# Design review: a nanobody against a bacterial DUF4286 family protein

The starting design is a nanobody whose three CDR loops rest against helices of the target, a bacterial DUF4286 family protein. All structures and binding effects described here come from computation rather than measurement.

Target sequence: MTAYFIVRAEVEPDARDAFDRWYETEHLPDAVAALGAAGASRGWSGVEDNVHVAFYEFADMAAVQRMMASDALKGMIAEFSRHWDGKVTRTRDAVELIQKI

Starting design: QVQLQESGGGLVQAGGSLRLSCAASGTTSRIRLMGWYRQAPGKERELVASIVADYVTNYADSVKGRFTISRDNAKNTVYLQMNSLKPEDTAVYYCAVLIFDIRRGLKGIRYWGQGTQVTVSS

This is the structural model for those sequences.
């Protein structure tokens, strides 16, 4: 079953525009390539100010778990922190899609 | 159309070193991933090493500590330094790149080189 790796980011208001441009042009494409995702999407929360959520699609939960243990993810996290330390706080989730209507 | 030109393969004794190069041409689109795969006779093609940007690397467990991938983004060229070579490393090595077409979303197009033979003798 399709599974998602999900990254939620709380972004300082004065960093939001730069974060948005960087995510669009650099980070999302690099992350898909580095993590081996089948696709990705991202957006800003409609209910929490300055909260960004990215969704990375994988063939199954086993693929997500292999990616989460990878050096590639460690490298992407380090690169993210180099740009945004002190300005962005993240949490991560992995979700298996078990129903779609 | 992207063209990939590999070089640097050859015959080497066990314990020796080789450096592979692969230059990409024929595109103005940004190359997100560059990498090396290998295929030994009777086996499936496997990832050896890949690099995104110039520092996000991934290595097969069998080559960690012996092989180093790097890239020169100005020249669209990827390198594989292979040290402490073993007979098990004998294979055809293929360069690969992943380029994103923004009109196709984030789904990239993968291009392959023609391969270069690496032979490690005992």
């Amino acid at each position: 079953m399709t599974a998602y790796f999900i990254v939620r980011a709380e972004v300082e208001p004065d960093a939001r525009d730069a974060f948005d441009r960087w995510y669009e042009t650099e980070h999302l494409p690099d992350a898909v390539a580095a993590l081996g995702a089948a696709g990705a999407s991202r957006g800003w929360s409609g209910v929490e100010d300055n909260v960004h959520v990215a969704f990375y699609e994988f063939a199954d939960m086993a693929a997500v778990q292999r990616m989460m243990a990878s050096d590639a993810l460690k490298g992407m996290i380090a690169e993210f922190s180099r740009h945004w330390d002190g300005k962005v706080t993240r949490t991560r989730d992995a979700v298996e899609l078990i129903q779609k209507i | 159309q992207v063209q990939l030109q590999e070089s640097g393969g050859g015959l080497v004794q066990a314990g020796g070193s080789l450096r592979l190069s692969c230059a990409a041409s024929g595109t103005t689109s940004r190359i997100r991933l560059m990498g090396w795969y290998r295929q030994a006779p009777g086996k499936e093609r496997e990832l050896v090493a890949s690099i995104v940007a110039d520092y996000v690397t991934n290595y097969a467990d069998s080559v960690k500590g012996r092989f180093t991938i790097s890239r020169d983004n100005a020249k669209n060229t990827v390198y594989l330094q292979m040290n402490s070579l073993k007979p098990e490393d004998t294979a055809v090595y293929y360069c690969a790149v992943l380029i994103f077409d923004i009109r196709r979303g984030l789904k990239g197009i993968r291009y392959w080189g023609q391969g270069t033979q690496v032979t490690v003798s005992s």

Numbering runs sequentially along each chain, not by an antibody scheme. In CDR1, Arg30 and Arg32 form salt bridges with target Glu26 and Asp30, respectively, and Leu33 meets target Ala33. In CDR2, Val52 lies beside the same helix, while Tyr55 and Val56 reach a second helical stretch, target Ala72 to Glu79. CDR3 lays Leu98, Phe100 and Leu106 over a nonpolar patch around target Pro29, Val32 and Ala33. Framework Lys64 pairs with target Asp71.

## The helix around target Pro29 and Asp30

Round 1 combines R32K, Y55H and V56A. Besides its salt bridge, Arg32 touches target Pro29 and hydrogen-bonds to the backbone of target Thr25. Tyr55 hydrogen-bonds to target Glu79, and Val56 covers target Ala72, Gly75 and Met76. What these edits produce is weaker predicted binding. The variant cannot be placed reliably, so the cause stays open.

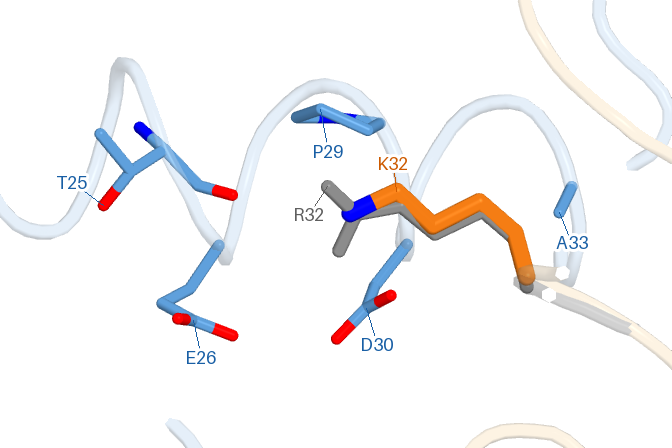
R32K, overlaid on the earlier pose near target Thr25, Pro29 and Asp30, with the old side chain gray, the new one orange and target residues blue. Each close-up shows one of several predicted models, with close polar atoms joined by dashes; some don't hold up in repeat predictions, and the text doesn't count them.

Round 2 pairs R32S with V52S, changing the same arginine and a valine that rests against target Asp30, Ala33 and Ala34. Engineered into the current lead, still the starting design, the edits loosen predicted binding. No dependable pose emerges, though serine is plausibly too small and polar for either job.

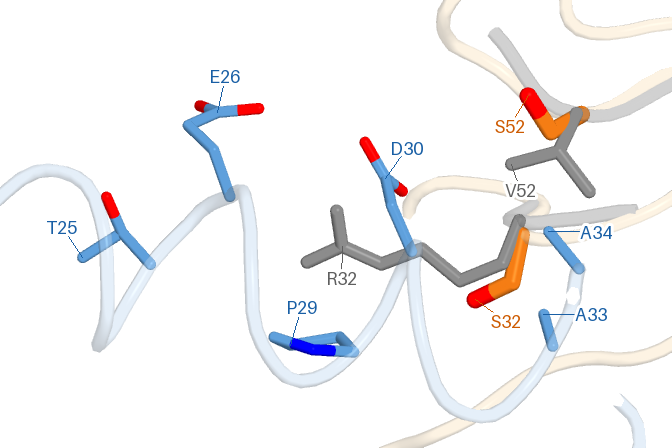
R32S and V52S, overlaid on the earlier pose near target Pro29, Asp30, Ala33 and Ala34.

Round 3 puts aromatics at those two positions flanking target Asp30, with R32Y and V52W. The variant's predicted affinity, set against the current lead, comes out behind. Its placement is again uncertain; lost charge and added bulk are both possible causes.

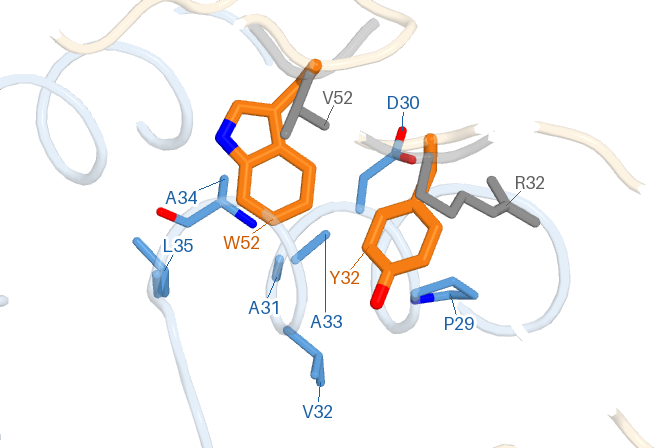
R32Y and V52W, overlaid on the earlier pose along target Pro29 to Leu35.

Round 4 makes T28S, A53V and F100Y. Binder Thr28 and Ala53 have no lasting contacts, while Phe100 covers target Pro29, Val32 and Ala33. The edits produce weaker modelled binding, without a trustworthy pose. A hydroxyl may suit that nonpolar patch poorly, but the other edits could equally be responsible.

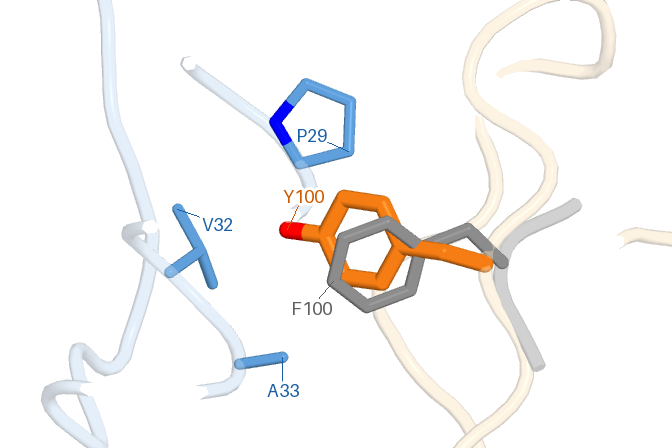
F100Y beside target Pro29, Val32 and Ala33.

## CDR2 and the two helical stretches

Round 5 introduces A53K, at a position still out of contact, and V56I, where valine meets target Ala72, Gly75 and Met76. Built into the current lead, the pair tightens predicted binding and is carried forward. Lys53 forms salt bridges with target Asp30 and Glu79, and Ile56 keeps the valine's partners. Tyr55 gains a hydrogen bond to target Arg82, while binder Lys64 loses its salt bridge. Linking acids on both helical stretches may help, as may the larger nonpolar side chain at 56.

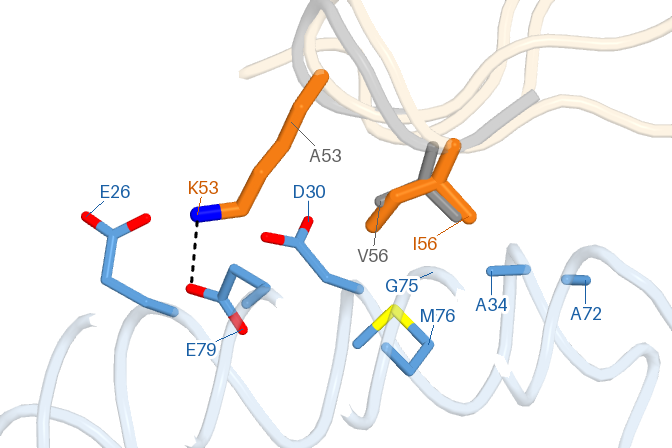
A53K and V56I with target Asp30, Ala72, Gly75, Met76 and Glu79.

Round 6 makes N58E and F100I. In the current lead, Asn58 hydrogen-bonds to the backbone of target Ala34, and Phe100 touches target Pro29 and Val32. The variant's computed affinity comes out ahead, and both edits stay. Glu58 hydrogen-bonds to the backbone of target Asp71 and Ala72, Ile100 adds target Ala33, and binder Arg30 loses its salt bridge. Backbone amides at the start of a helix welcome a carboxylate, which may explain the gain, although neither edit is tested alone.

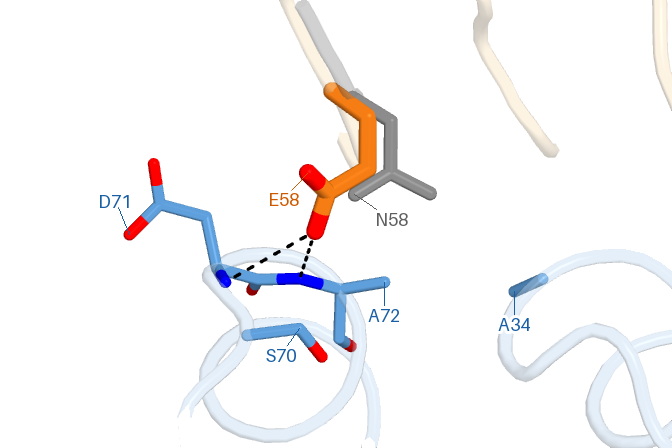
N58E among target Ala34, Ser70, Asp71 and Ala72.

Round 7 tries K53A and L106D. Lys53 bridges target Asp30 and Glu79, and Leu106 lies against target Leu28, Pro29, Val32 and Ala40. What the pair produces is essentially unaltered predicted binding, and it is not kept. Ala53 only grazes target Asp30, and Asp106 has no stable partner. Some other contacts lapse, but Arg30 regains target Glu26 and Ile102 reaches target Thr25. Those gains may compensate, or the lost contacts may matter less than they appear to.

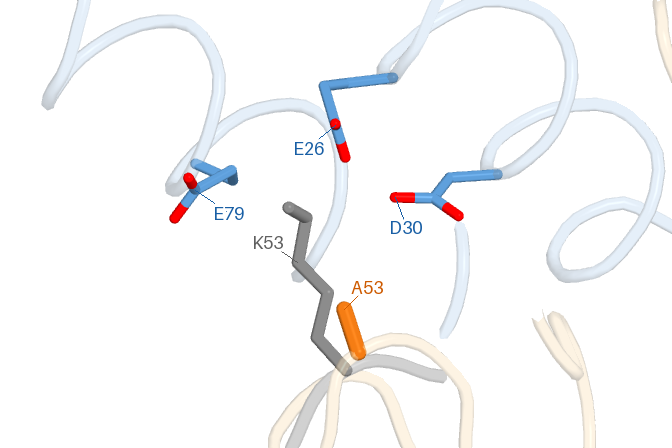
K53A near target Glu26, Asp30 and Glu79.

Round 8 brings Y55S and I56P. Tyr55 hydrogen-bonds to target Glu79 and Arg82, and Ile56 covers target Ala72, Gly75 and Met76. Placed in the current lead, the edits loosen predicted binding sharply. Ser55 merely brushes target Gly75, Pro56 holds no contact, and Glu58 loses its backbone hydrogen bonds, although Thr57 now meets target Ala34 and Ala72. Smaller side chains and proline's backbone constraint probably disrupt CDR2's fit along the second helix.

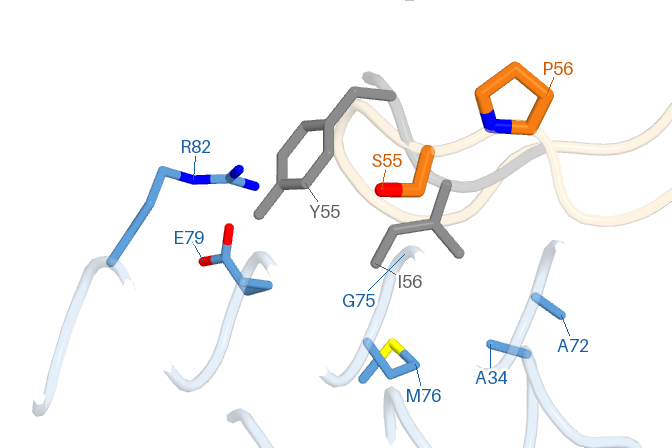
Y55S and I56P facing target Ala72, Gly75, Met76, Glu79 and Arg82.

## The nonpolar contacts and the CDR3 edge

Round 9 combines I102N and L106V. Ile102 touches target Pro29, and Leu106 spans target Leu28, Pro29, Val32 and Ala40. Predicted affinity comes out about even with the current lead, which stays unchanged. Asn102 keeps target Pro29 and hydrogen-bonds to the backbone of target Glu24, while Val106 falls out of contact. Together with round 7, this suggests that binder Leu106 is dispensable.

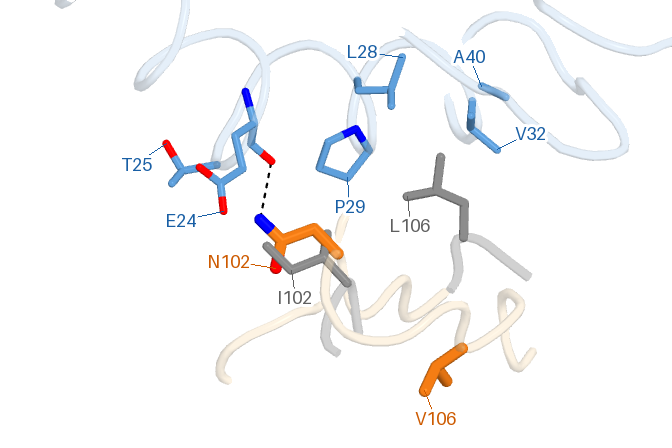
I102N and L106V near target Glu24, Leu28, Pro29, Val32 and Ala40.

Round 10 makes L33S, where leucine touches target Ala33, and I56L, where isoleucine covers target Ala72, Gly75 and Met76. The result is weaker computed binding. Ser33 scarcely reaches target Ala33, Ile100 loses that residue, and Leu56 gives up target Ala72, though Ile102 picks up target Thr25. Thinner nonpolar coverage on either helix is a likely cause.

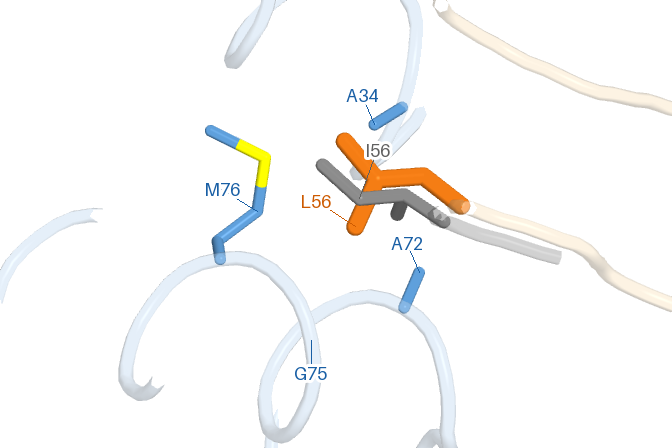
I56L beside target Ala34, Ala72, Gly75 and Met76.

Round 11 introduces R30K, I102V and I109L. Binder Arg30 and Ile109 have no steady partners at this stage, and Ile102 touches target Pro29. Engineered into the current lead, the edits tighten predicted binding, and all three are carried forward. Val102 still touches target Pro29, while Lys30 and Leu109 remain unengaged, so the contacts do not explain the gain.

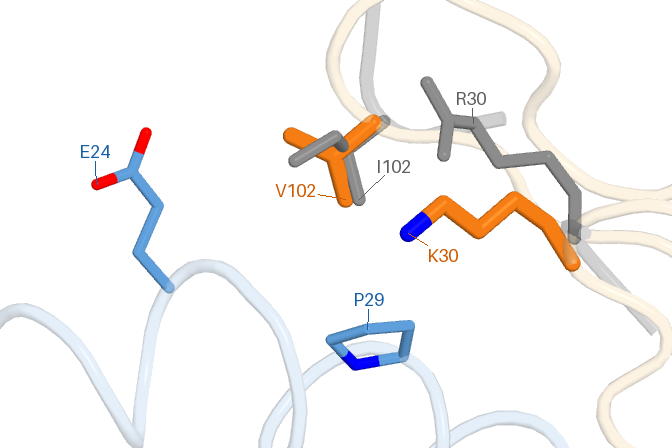
I102V and R30K with target Glu24 and Pro29.

## Around the target's acidic residues

Round 12 pairs R32I with T57N. Arg32 bonds to target Asp30 and the Thr25 backbone and lies against target Pro29 and Ala33; Thr57 only skims target Asp71 and Ala72. Set against the current lead, the variant's predicted affinity comes out far behind. Ile32 retains only target Ala33, while Asn57 sits much as threonine does. Losing the arginine's polar bonds is therefore the likelier cause.

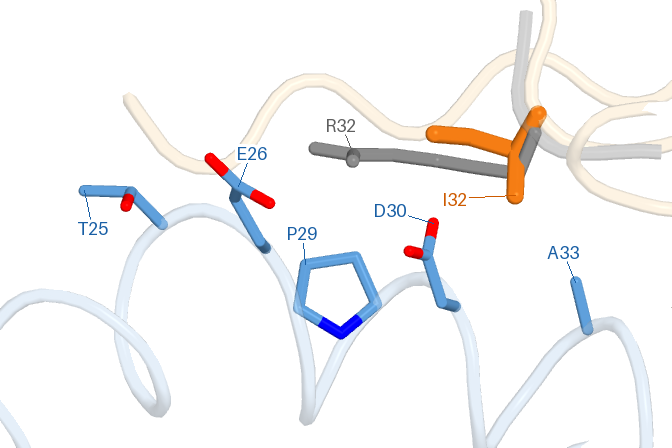
R32I near target Thr25, Pro29, Asp30 and Ala33.

Round 13 makes V52N and E58H. Val52 rests on target Asp30, Ala33 and Ala34, and Glu58 bonds to the backbone of target Asp71 and Ala72. What the edits produce is much weaker predicted binding. No reliable pose is available, but burying a polar amide at 52 or removing the carboxylate at 58 could each be costly.

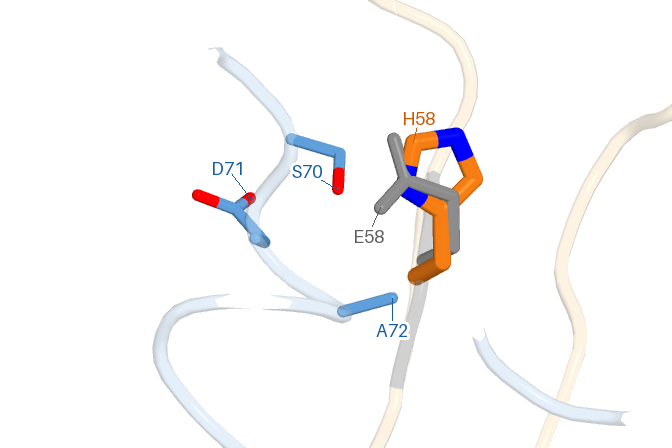
E58H, overlaid on the earlier pose near target Ser70, Asp71 and Ala72.

Round 14 tries K53V and V102I. Lys53 pairs with target Asp30 and Glu79, and Val102 touches target Pro29. Introduced into the current lead, the edits greatly loosen modelled binding. The pose shifts, neither new residue holds a contact, and Arg32 loses target Ala33. Since alanine at 53 is tolerated in round 7, lost salt bridges seem an incomplete explanation. Branched valine, also present in round 4, may fit poorly here, and the return to Ile102 may contribute.

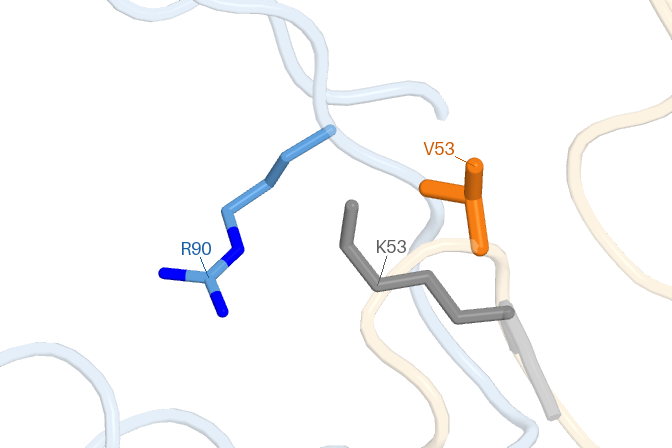
K53V with target Arg90, the old binder overlaid on the new pose.

Round 15 combines R32V and V102Y. Arg32 engages target Thr25, Pro29, Asp30 and Ala33, and Val102 also meets target Pro29. The variant's expected affinity falls far behind the current lead. Val32 keeps only target Ala33, Tyr102 hydrogen-bonds to target Glu24, and Lys53 settles against target Asp30. As in round 12, a nonpolar residue apparently cannot replace the arginine's bonds, though the tyrosine may share the blame.

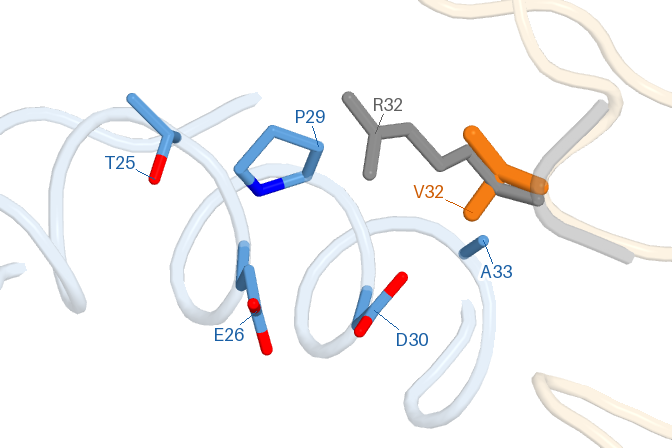
R32V near target Thr25, Pro29, Asp30 and Ala33.

Round 16 makes V52L and Y55K. Val52 touches target Asp30, Ala33 and Ala34, and Tyr55 lies against target Glu79 and Arg82. The pair produces weaker predicted binding. Leu52 trades target Ala33 for Met76. Lys55 forms a salt bridge with target Glu79 but sits close to target Arg82, and Lys53 loses its close fit against target Glu79. Repulsion from the arginine may offset the new bridge, and leucine may fit less well than valine.

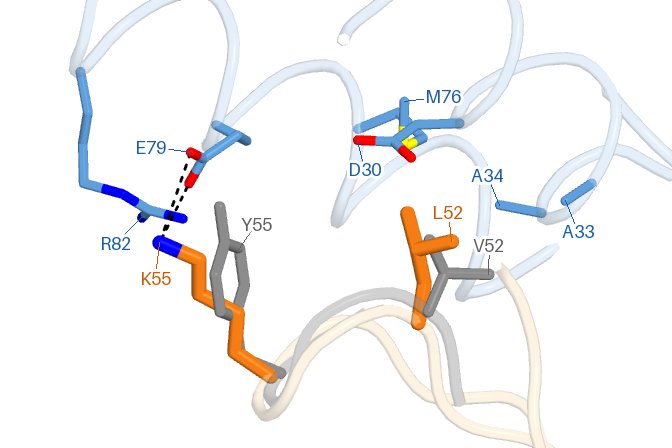
V52L and Y55K with target Asp30, Ala33, Met76, Glu79 and Arg82.

## The whole interface

The best design is the lead from round 11, carrying R30K, A53K, V56I, N58E, F100I, I102V and I109L. It is predicted to bind far better than the start, with moderate confidence in the modelled interface.

Final design: QVQLQESGGGLVQAGGSLRLSCAASGTTSKIRLMGWYRQAPGKERELVASIVKDYITEYADSVKGRFTISRDNAKNTVYLQMNSLKPEDTAVYYCAVLIIDVRRGLKGLRYWGQGTQVTVSS

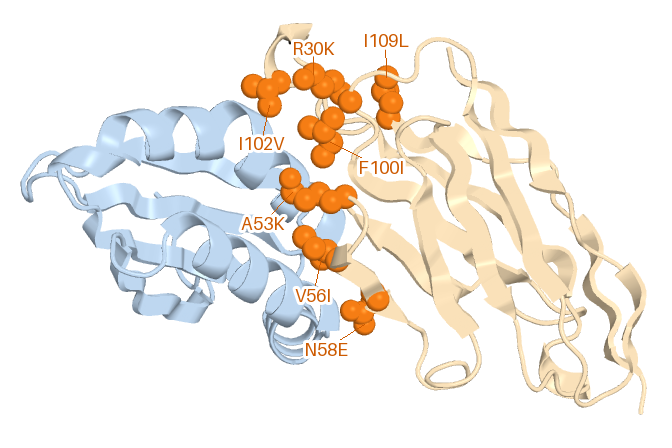
The final complex, with the target pale blue, the binder pale orange and side chains that differ from the start as orange spheres.

The predictions favor a binder that spans both helical stretches, with nonpolar contacts flanked by well-placed charges. Because edits always come in groups, preferences at single positions remain inferences. The best supported is Arg32, which holds target Asp30 and the Thr25 backbone; every variant replacing it fares worse, even with lysine. Also favored are Glu58 at the backbone of target Asp71 and Ala72, and Lys53 between target Asp30 and Glu79, although alanine can be tolerated at 53.

Around target Pro29 to Ala34, the predictions favor aliphatic side chains: binder Leu33, Val52, Ile100 and the unvaried Leu98. On the second helix, they favor Ile56 over target Ala72, Gly75 and Met76, and Tyr55 against target Glu79 and Arg82. Binder positions 102 and 106 appear more forgiving. The predictions argue against serine at binder position 33, polar or larger residues at 52, valine at 53, a small or positive residue at 55, and proline, alanine or possibly leucine at 56.